Target, an HNH endonuclease: MKKEDRLKIYRKYDGHCAYCGKSIEYKDMQVDHLVPKNRGCYSRWSDKEGKFVVSHGDDSMENYMPSCRSCNLRKRDMSLEQFRSEITRQAKGLLNGKASFQVKMSLAYGLIEEHFDRQIEFYFEKFK

Starting design, an 82-residue minibinder: NEIRYTQKQVRYLVADAIEKVARRAPPGEVTAERQARIGNAAMERYKELRDDGGTISASQFERIMDEALEENGLPPYPAELQ

Folding the sequences together gives this model.
């Protein structure tokens, strides 16, 4: 990939991961395909068209997303909706009855709270 | 006092429901084109049922998903996938 294209991707969301919104160093940026190339076509919501449309993975700048290593590894070849659902599923797994002492006590004393009815919204979906 | 969903929440819930239905179906049965048709049918029903605040109830969401799936030849959205 050309350096100029890599810089364009990095600046897409002001040097933040498209998913979790963490600030990333240019050298550490991973380039993710929003719609995976090796999984065929996906249905997704199009803000431009105001409806669900069919998309397929390609090597366009539109489909390239700046990502931190953690989000890139976790999303890998998942669809966006699979990834969204996986984040919630993993968080619920912390409370499957074998929760660590730290998690149990943090919840018991109100130091952390459950918000599993909250819908995951990625940084790029909120970006102006 | 049932939970109510905004348009933005409804489209995320619709997308999630369709993804789960597609994963459970035999390979190739619920294509991306079919998924988009189901999603758009659900969103049209949302527009018909929403209140003055632009929201629908959880029961109404289940209804629009079941109807969108039925319109496209699929069984009702099972509760265990919600």
């Amino acid at each position: 990939m050309k350096k100029e294209d890599r810089l364009k991707i990095y600046r897409k969301y002001d040097g933040h991961c498209a998913y979790c919104g963490k600030s990333i160093e240019y050298k550490d940026m991973q380039v993710d395909h929003l719609v995976p190339k090796n999984r065929g076509c996906y249905s997704r919501w199009s803000d431009k068209e105001g409806k669900f449309v069919v998309s397929h993975g390609d090597d366009s700048m539109e489909n390239y997303m700046p990502s931190c290593r953690s989000c890139n590894l976790r999303k890998r070849d998942m669809s966006l909706e699979q990834f969204r659902s996986e984040i919630t599923r993993q968080a619920k797994g912390l409370l499957n009855g074998k929760a660590s002492f730290q998690v149990k006590m943090s919840l018991a004393y109100g130091l952390i709270e459950e918000h599993f009815d909250r819908q995951i919204e990625f940084y790029f979906e909120k970006f102006k | 006092n049932e939970i109510r969903y905004t348009q933005k929440q409804v489209r995320y819930l619709v997308a999630d429901a369709i993804e789960k239905v597609a994963r459970r179906a035999p390979p190739g049965e619920v294509t991306a084109e079919r998924q988009a048709r189901i999603g758009n049918a659900a969103m049209e029903r949302y527009k018909e049922l929403r209140d003055d605040g632009g929201t629908i109830s959880a029961s109404q969401f289940e209804r629009i998903m079941d109807e969108a799936l039925e319109e496209n030849g699929l069984p009702p959205y099972p509760a265990e996938l919600q």

The binder meets the target with its first two helices. Helix 2 lies against a target strand carrying Phe52, Val53 and Val54. Helix 1 also touches target Phe52 and extends across a more polar surface that includes Ser79, Glu81, Arg84, Gln119, Glu121 and Glu125.

All structures and binding effects described here are computed, not measured. Each design places substitutions in the best binder so far, called the baseline, and is compared with it.

## Design 1

Would Lys8→Thr/Leu13→His/Ala36→Glu be considered an affinity-maturing change?

Result: No, predicted affinity erodes, and the starting design remains the baseline. In helix 1, Lys8 forms a salt bridge with target Glu121, while Leu13 only grazes target Gln119. Ala36, in helix 2, rests on target Phe52 and Val53. Threonine cannot keep the salt bridge, which may matter here, but the variant has no reliable pose in which to check.

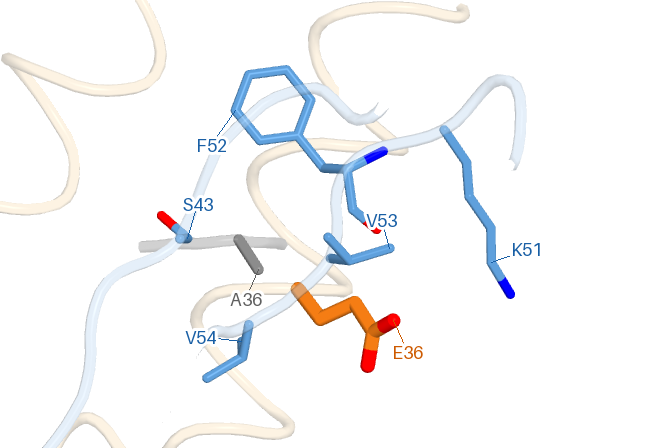
Ala36→Glu near target Phe52, Val53 and Val54, with the old side chain gray, the new one orange and target residues blue. Throughout, dashed lines are the polar contacts of just the one model drawn; a bond that most other predictions lack is treated as absent in the text.

## Design 2

Classify the Ile3→Pro/Ile18→Val/Ala36→Glu variant as affinity-enhancing, affinity-reducing, or neutral toward the target.

Result: Predicted to be affinity-enhancing, it becomes the baseline. Binder positions 3 and 18 make no lasting target contact before or after. Glu36 gives up alanine's contact with target Phe52, but lies along Val53 and Val54 and hydrogen-bonds to the Val54 backbone. That bond plausibly helps, although no substitution is tested alone. Binder Glu19 also loses contact with target Gln82.

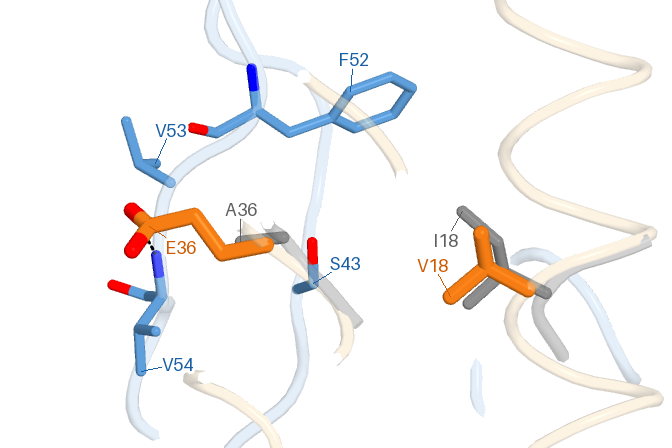
Ala36→Glu and Ile18→Val with target Ser43, Phe52, Val53 and Val54.

## Design 3

Would Leu13→His/Asn40→Met/Tyr77→Leu strengthen how the binder grips the target?

Result: No, the modelled grip is much weaker, so the baseline stays. Asn40, in helix 2, touches target Phe52 and hydrogen-bonds to its backbone, a bond methionine's side chain cannot make. Leu13 is marginal to the interface, and Tyr77, in helix 4, has no stable target contact. Without a dependable pose, the cause remains open.

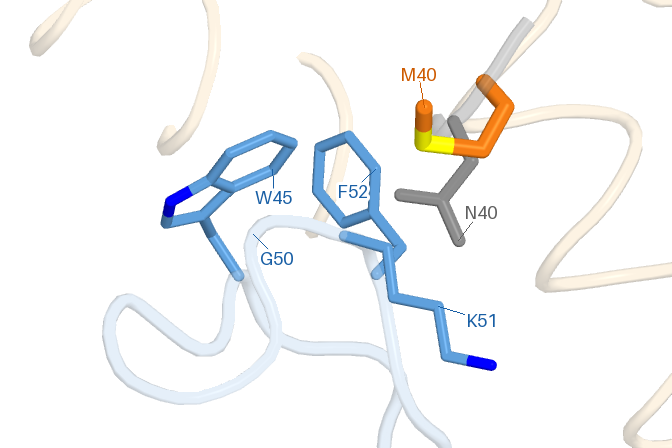
Asn40→Met near target Trp45, Lys51 and Phe52.

## Design 4

Categorise Tyr12→Lys/Leu13→Ile/Glu33→Thr: affinity-enhancing, affinity-reducing, or affinity-neutral.

Result: Strongly affinity-reducing in the prediction, with no trustworthy pose. Binder Tyr12 lies against target Arg84, Gln119 and Glu125 and hydrogen-bonds to Glu121 and Glu125. Lysine could pair with those acids, but lacks the broad ring that probably supports this packing. Shortening binder Glu33, which touches target Val54, may also contribute.

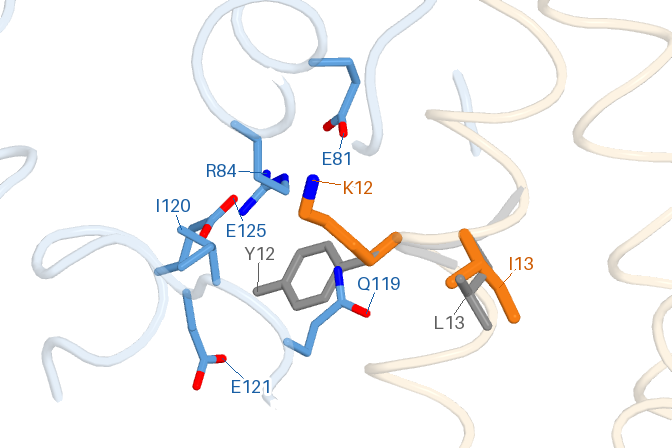
Tyr12→Lys/Leu13→Ile laid onto the baseline pose, near target Arg84, Gln119, Glu121 and Glu125.

## Design 5

Say we engineered Lys8→Ser/Ala15→Phe/Asn40→Gly into the binder. Gain, loss, or no real change in binding?

Result: A large predicted loss, with no settled pose. Binder Ala15 sits against target Phe52 and Glu81, where a ring may not fit. Serine removes the Lys8 salt bridge to target Glu121. Glycine removes the Asn40 side chain from target Phe52 and tends to loosen helices. Any of these could be responsible.

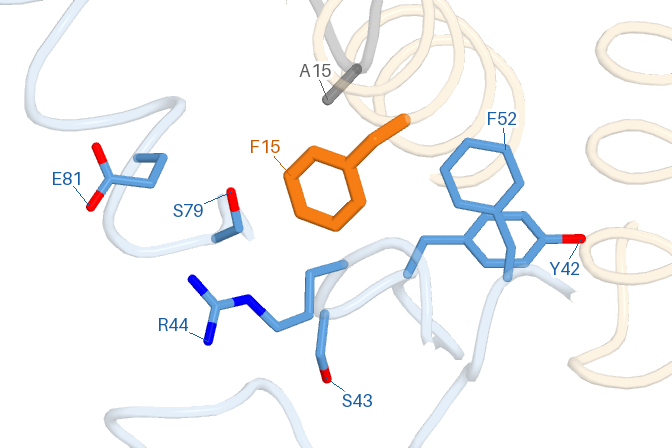
Ala15→Phe near target Ser43, Phe52 and Glu81.

## Design 6

Is the Ala15→Trp/Glu19→Asn/Arg23→Asn variant worth synthesizing if the goal is tighter binding?

Result: No, it is expected to bind far worse, and its placement is uncertain. Tryptophan puts even more bulk at binder position 15. One turn along helix 1, Glu19 hydrogen-bonds to target Ser79 and lies against Glu81, and asparagine may be too short to do either. Binder Arg23 only brushes target Gln82.

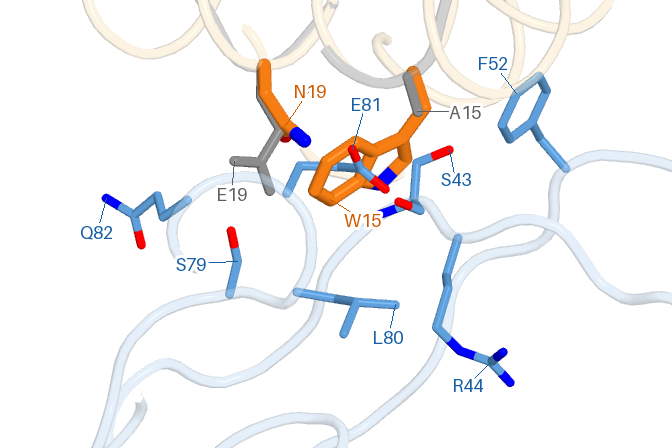
Ala15→Trp/Glu19→Asn laid onto the baseline pose, near target Phe52, Ser79 and Glu81.

## Design 7

Would Leu13→His/Asp16→Ser/Asn40→Met be considered an affinity-maturing change?

Result: Yes, predicted affinity rises greatly, making this the baseline. The pose shifts. Where Asp16 hydrogen-bonded to target Ser85, Ser16 bonds to Glu81 and Arg84. Met40 trades a backbone hydrogen bond for packing on target Trp45, Lys51 and Phe52, surfaces suited to a flexible, nonpolar chain. His13 lightly touches target Glu121 and Glu125.

Binder Tyr12 leaves target Arg84 for a nonpolar patch of Leu34, Met65 and Phe124. Binder Gln9 gains a bond to the target Phe127 backbone, and binder Arg11 reaches target Phe52. The salt bridges from binder Lys8 and Arg11 both disappear.

Design 3 shares His13 and Met40, so the difference lies in gaining Ser16, keeping Tyr77, or both. Removing a negative charge near target Glu81 may let helix 1 settle into its new position.

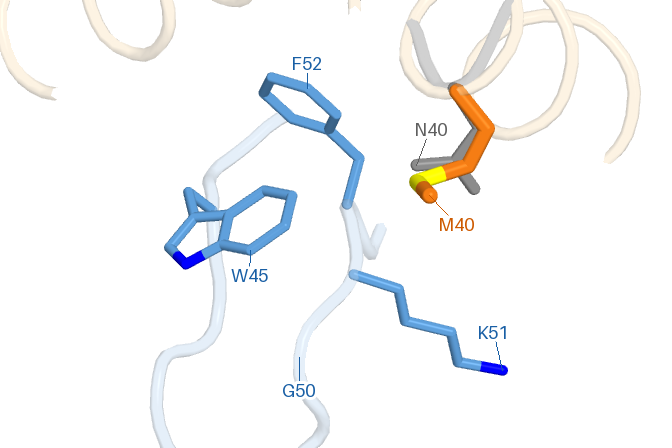
Asn40→Met with the old binder laid onto the new pose, near target Trp45, Lys51 and Phe52.

## Design 8

Classify the Arg11→Lys/Tyr12→Lys/Glu36→Pro variant as affinity-enhancing, affinity-reducing, or neutral toward the target.

Result: Markedly affinity-reducing as modelled, with no reliable pose. Lysine keeps the charge of binder Arg11 but lacks its flat end group, a good partner for target Trp45 and Phe52. At binder position 12, it brings charge to a nonpolar patch. Proline cannot reproduce Glu36's bond to target Val54 and may kink helix 2.

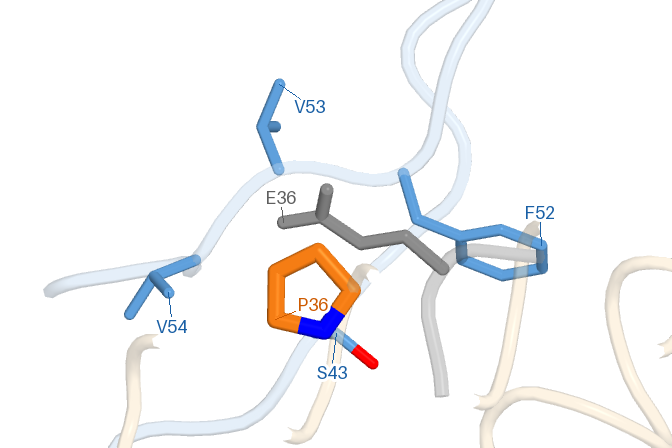
Glu36→Pro near target Phe52, Val53 and Val54.

## Design 9

Would Gln9→Phe/Glu80→Asn/Leu81→Ile strengthen how the binder grips the target?

Result: No, the predicted grip weakens. Binder Gln9 hydrogen-bonds to the backbone of target Glu125 and Phe127, whereas Phe9 simply leans on Phe124 and Glu125. In helix 4, Asn80 loses a faint contact with target Gln119 and Ile81 keeps one. Binder Arg11 regains its salt bridge to target Asp47, and binder Glu19 escapes a close like-charge approach to target Glu81. The lost hydrogen bonds seem to outweigh these benefits.

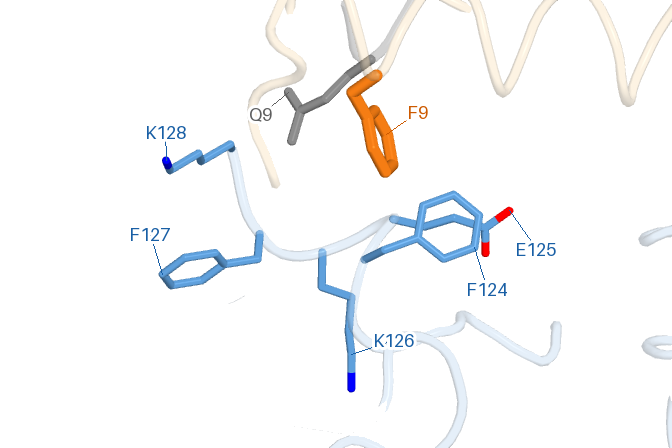
Gln9→Phe near target Phe124, Glu125 and Phe127.

## Design 10

Categorise Arg11→Tyr/Ser16→Asp/Glu19→Tyr: affinity-enhancing, affinity-reducing, or affinity-neutral.

Result: Computed to be sharply affinity-reducing, without a dependable pose. Aspartate returns a negative charge to binder position 16, beside target Glu81, so repulsion is plausible. The tyrosines may also fit poorly where binder Arg11 meets target Trp45 and Phe52, and where binder Glu19 bonds to target Ser79.

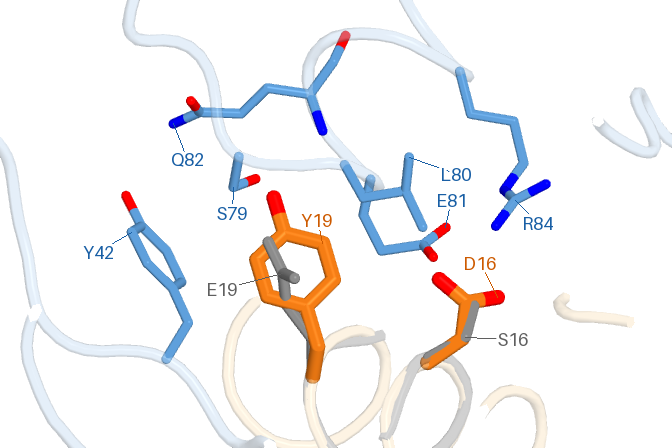
Glu19→Tyr/Ser16→Asp laid onto the baseline pose, near target Ser79, Glu81 and Arg84.

## Design 11

Say we engineered Tyr12→Val/Glu19→Asp/Gln82→Ser into the binder. Gain, loss, or no real change in binding?

Result: A steep predicted loss, and the pose is unresolved. Valine is nonpolar but probably too small to span target Leu34, Met65 and Phe124. Aspartate retains binder Glu19's charge near target Glu81 while shortening its reach toward Ser79 and Tyr42. The binder's own Gln82, at its tail, scarcely meets target Gln119.

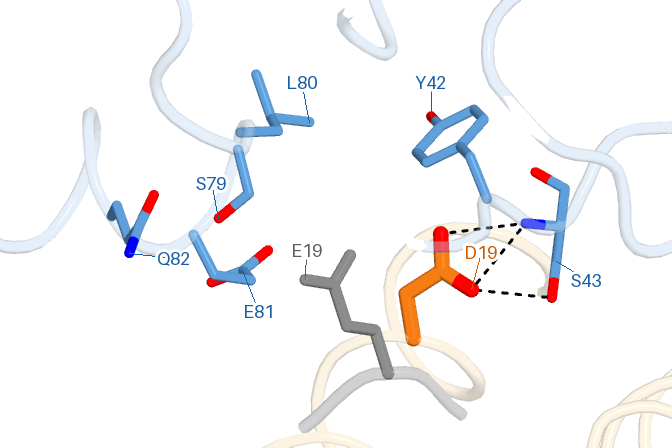
Glu19→Asp near target Tyr42, Ser79 and Glu81.

## Design 12

Is the Ser16→Lys/Leu81→Phe/Gln82→Met variant worth synthesizing if the goal is tighter binding?

Result: No, much poorer binding is expected, and no convincing pose emerges. Binder Ser16 bonds to both an acid and a base, target Glu81 and Arg84. Lysine might suit the first but repel the second, and it needs more room. The two tail residues only skim target Gln119, so their contacts explain little.

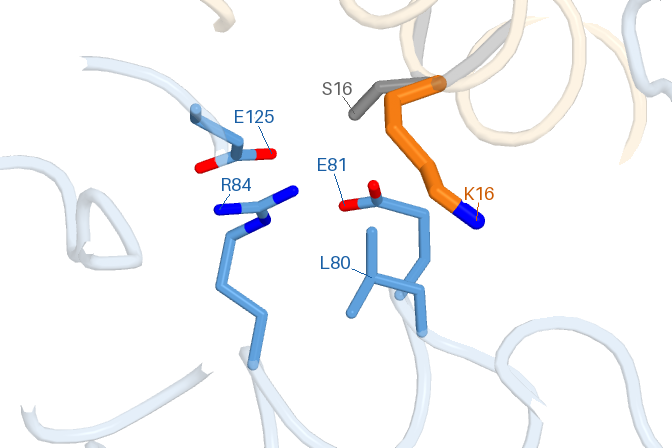
Ser16→Lys laid onto the baseline pose, near target Glu81 and Arg84.

## Design 13

Would Glu36→Lys/Glu80→Arg/Leu81→Ala be considered an affinity-maturing change?

Result: No, modelled affinity erodes severely, leaving no reliable pose. Binder Glu36 can accept a hydrogen bond from the target Val54 backbone, while lysine's side chain can only donate. Binder positions 80 and 81 are peripheral, though reversing one's charge and trimming the other could disturb helix 4.

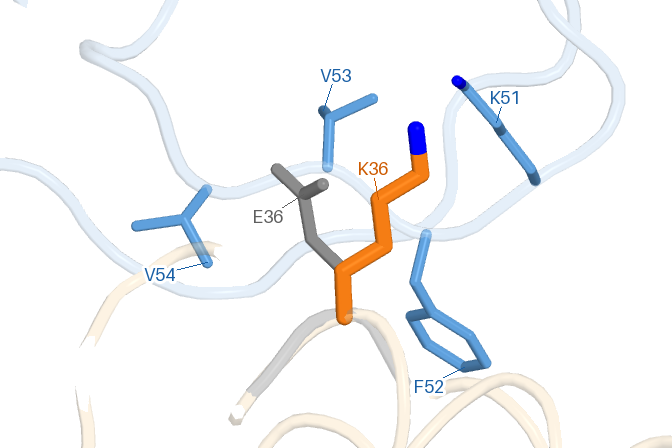
Glu36→Lys laid onto the baseline pose, near target Val53 and Val54.

## Design 14

Classify the Gln9→Glu/Gly39→Glu/Pro76→Val variant as affinity-enhancing, affinity-reducing, or neutral toward the target.

Result: Predicted to be heavily affinity-reducing, with placement uncertain. Glutamate matches binder Gln9 in size but lacks the amide that can donate to the target backbone at Glu125 and Phe127. Binder Gly39 lies just beside target Phe52, where a charged side chain may intrude. Pro76, in a binder loop, has no lasting target contact.

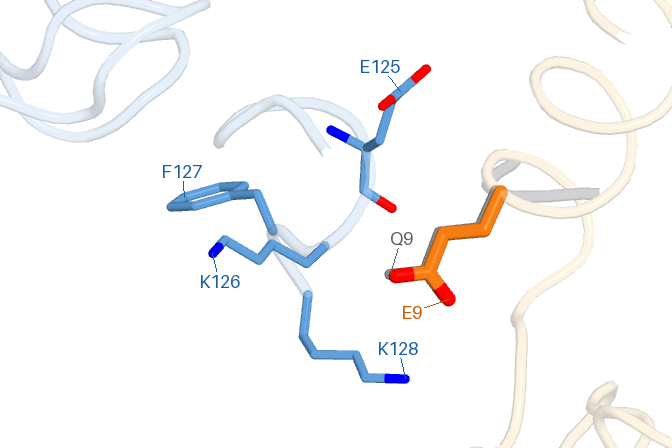
Gln9→Glu laid onto the baseline pose, near target Glu125 and Phe127.

## Design 15

Would Tyr12→Trp/Ala15→Phe/Gln82→His strengthen how the binder grips the target?

Result: No, the computed grip is far weaker, and the pose is indefinite. Binder Ala15 now lightly touches target Ser43, Arg44 and Phe52, and a ring here again accompanies a large drop, suggesting limited space. Tryptophan may also overfill the patch that holds binder Tyr12. The tail substitution affects only a faint contact.

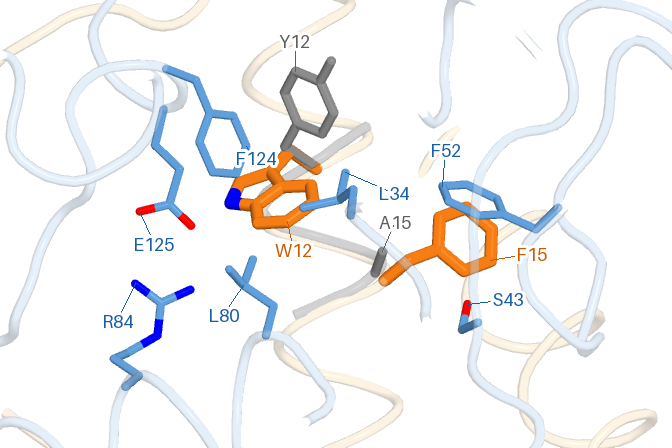
Tyr12→Trp/Ala15→Phe laid onto the baseline pose, near target Leu34, Ser43, Phe52 and Phe124.

## Design 16

Categorise Gln9→Asn/Glu19→Asn/Gln82→Ser: affinity-enhancing, affinity-reducing, or affinity-neutral.

Result: Strongly affinity-reducing by prediction, with no trustworthy pose. Asparagine keeps binder Gln9's amide and removes binder Glu19's like-charge pairing with target Glu81, but is one carbon shorter than either. It may fall short of the target Phe127 backbone and Ser79, respectively. Serine at the tail again alters only a marginal contact.

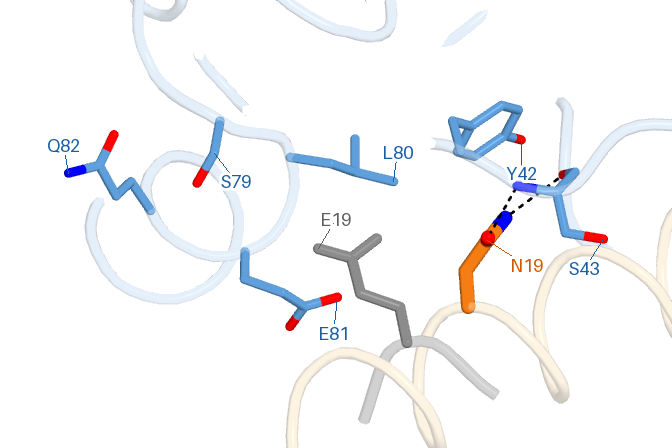
Glu19→Asn near target Tyr42, Ser79 and Glu81.

## Design 17

Say we engineered Lys8→Thr/Val14→Ile/Glu80→Tyr into the binder. Gain, loss, or no real change in binding?

Result: A predicted gain, and this becomes the baseline. Binder Lys8 no longer has a salt bridge to lose, unlike in Design 1, and neither Thr8 nor Tyr80 holds a target contact. Ile14 stays on target Phe52, and its extra carbon may improve the fit. Binder Ala15 and Arg23 now pack against target Ser43 and Gln82, respectively. The credit cannot be assigned to one substitution.

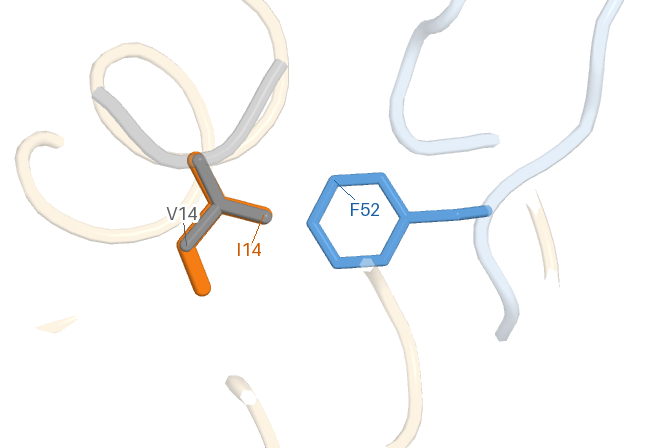
Val14→Ile beside target Phe52.

## What this target wants

Design 17 is the best overall. It combines the substitutions of Designs 2, 7 and 17, has a confidently modelled interface, and is predicted to bind far better than the start.

Final sequence: NEPRYTQTQVRYHIASAVEKVARRAPPGEVTAERQERIGMAAMERYKELRDDGGTISASQFERIMDEALEENGLPPYPAYLQ

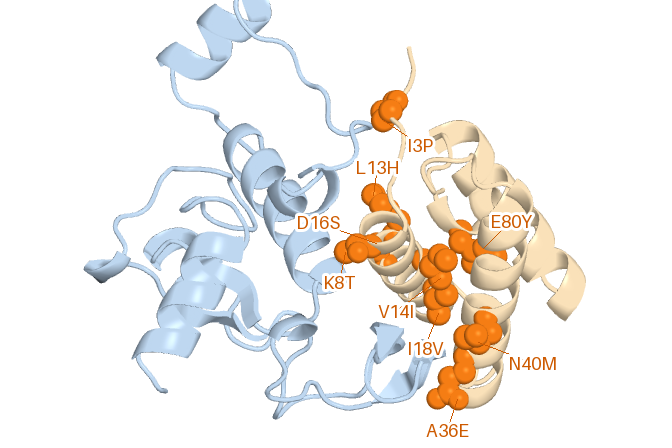
The final complex, with the target pale blue, the binder pale orange and side chains that differ from the start as orange spheres.

The predictions favor surrounding target Phe52 with nonpolar surface from binder Ile14, Met40 and Met43, joined by Arg11, which also covers target Trp45. They favor tyrosine at binder position 12, on target Leu34, Met65 and Phe124, and a small residue at position 15.

The preferred polar contacts appear to depend on reach and hydrogen-bonding role. Binder Gln9, His13 and Glu36 bond to the target backbone at Phe127, Glu125 and Val54, respectively. Small, neutral Ser16 bridges target Glu81 and Arg84, while Glu19 reaches target Ser79.

The predictions argue against rings at binder position 15, charge at 16, shorter side chains at 9 or 19, replacing Tyr12, and proline or lysine at 36. The starting salt bridges appear dispensable in the shifted pose. Because the substitutions come in groups, each of these preferences is an inference.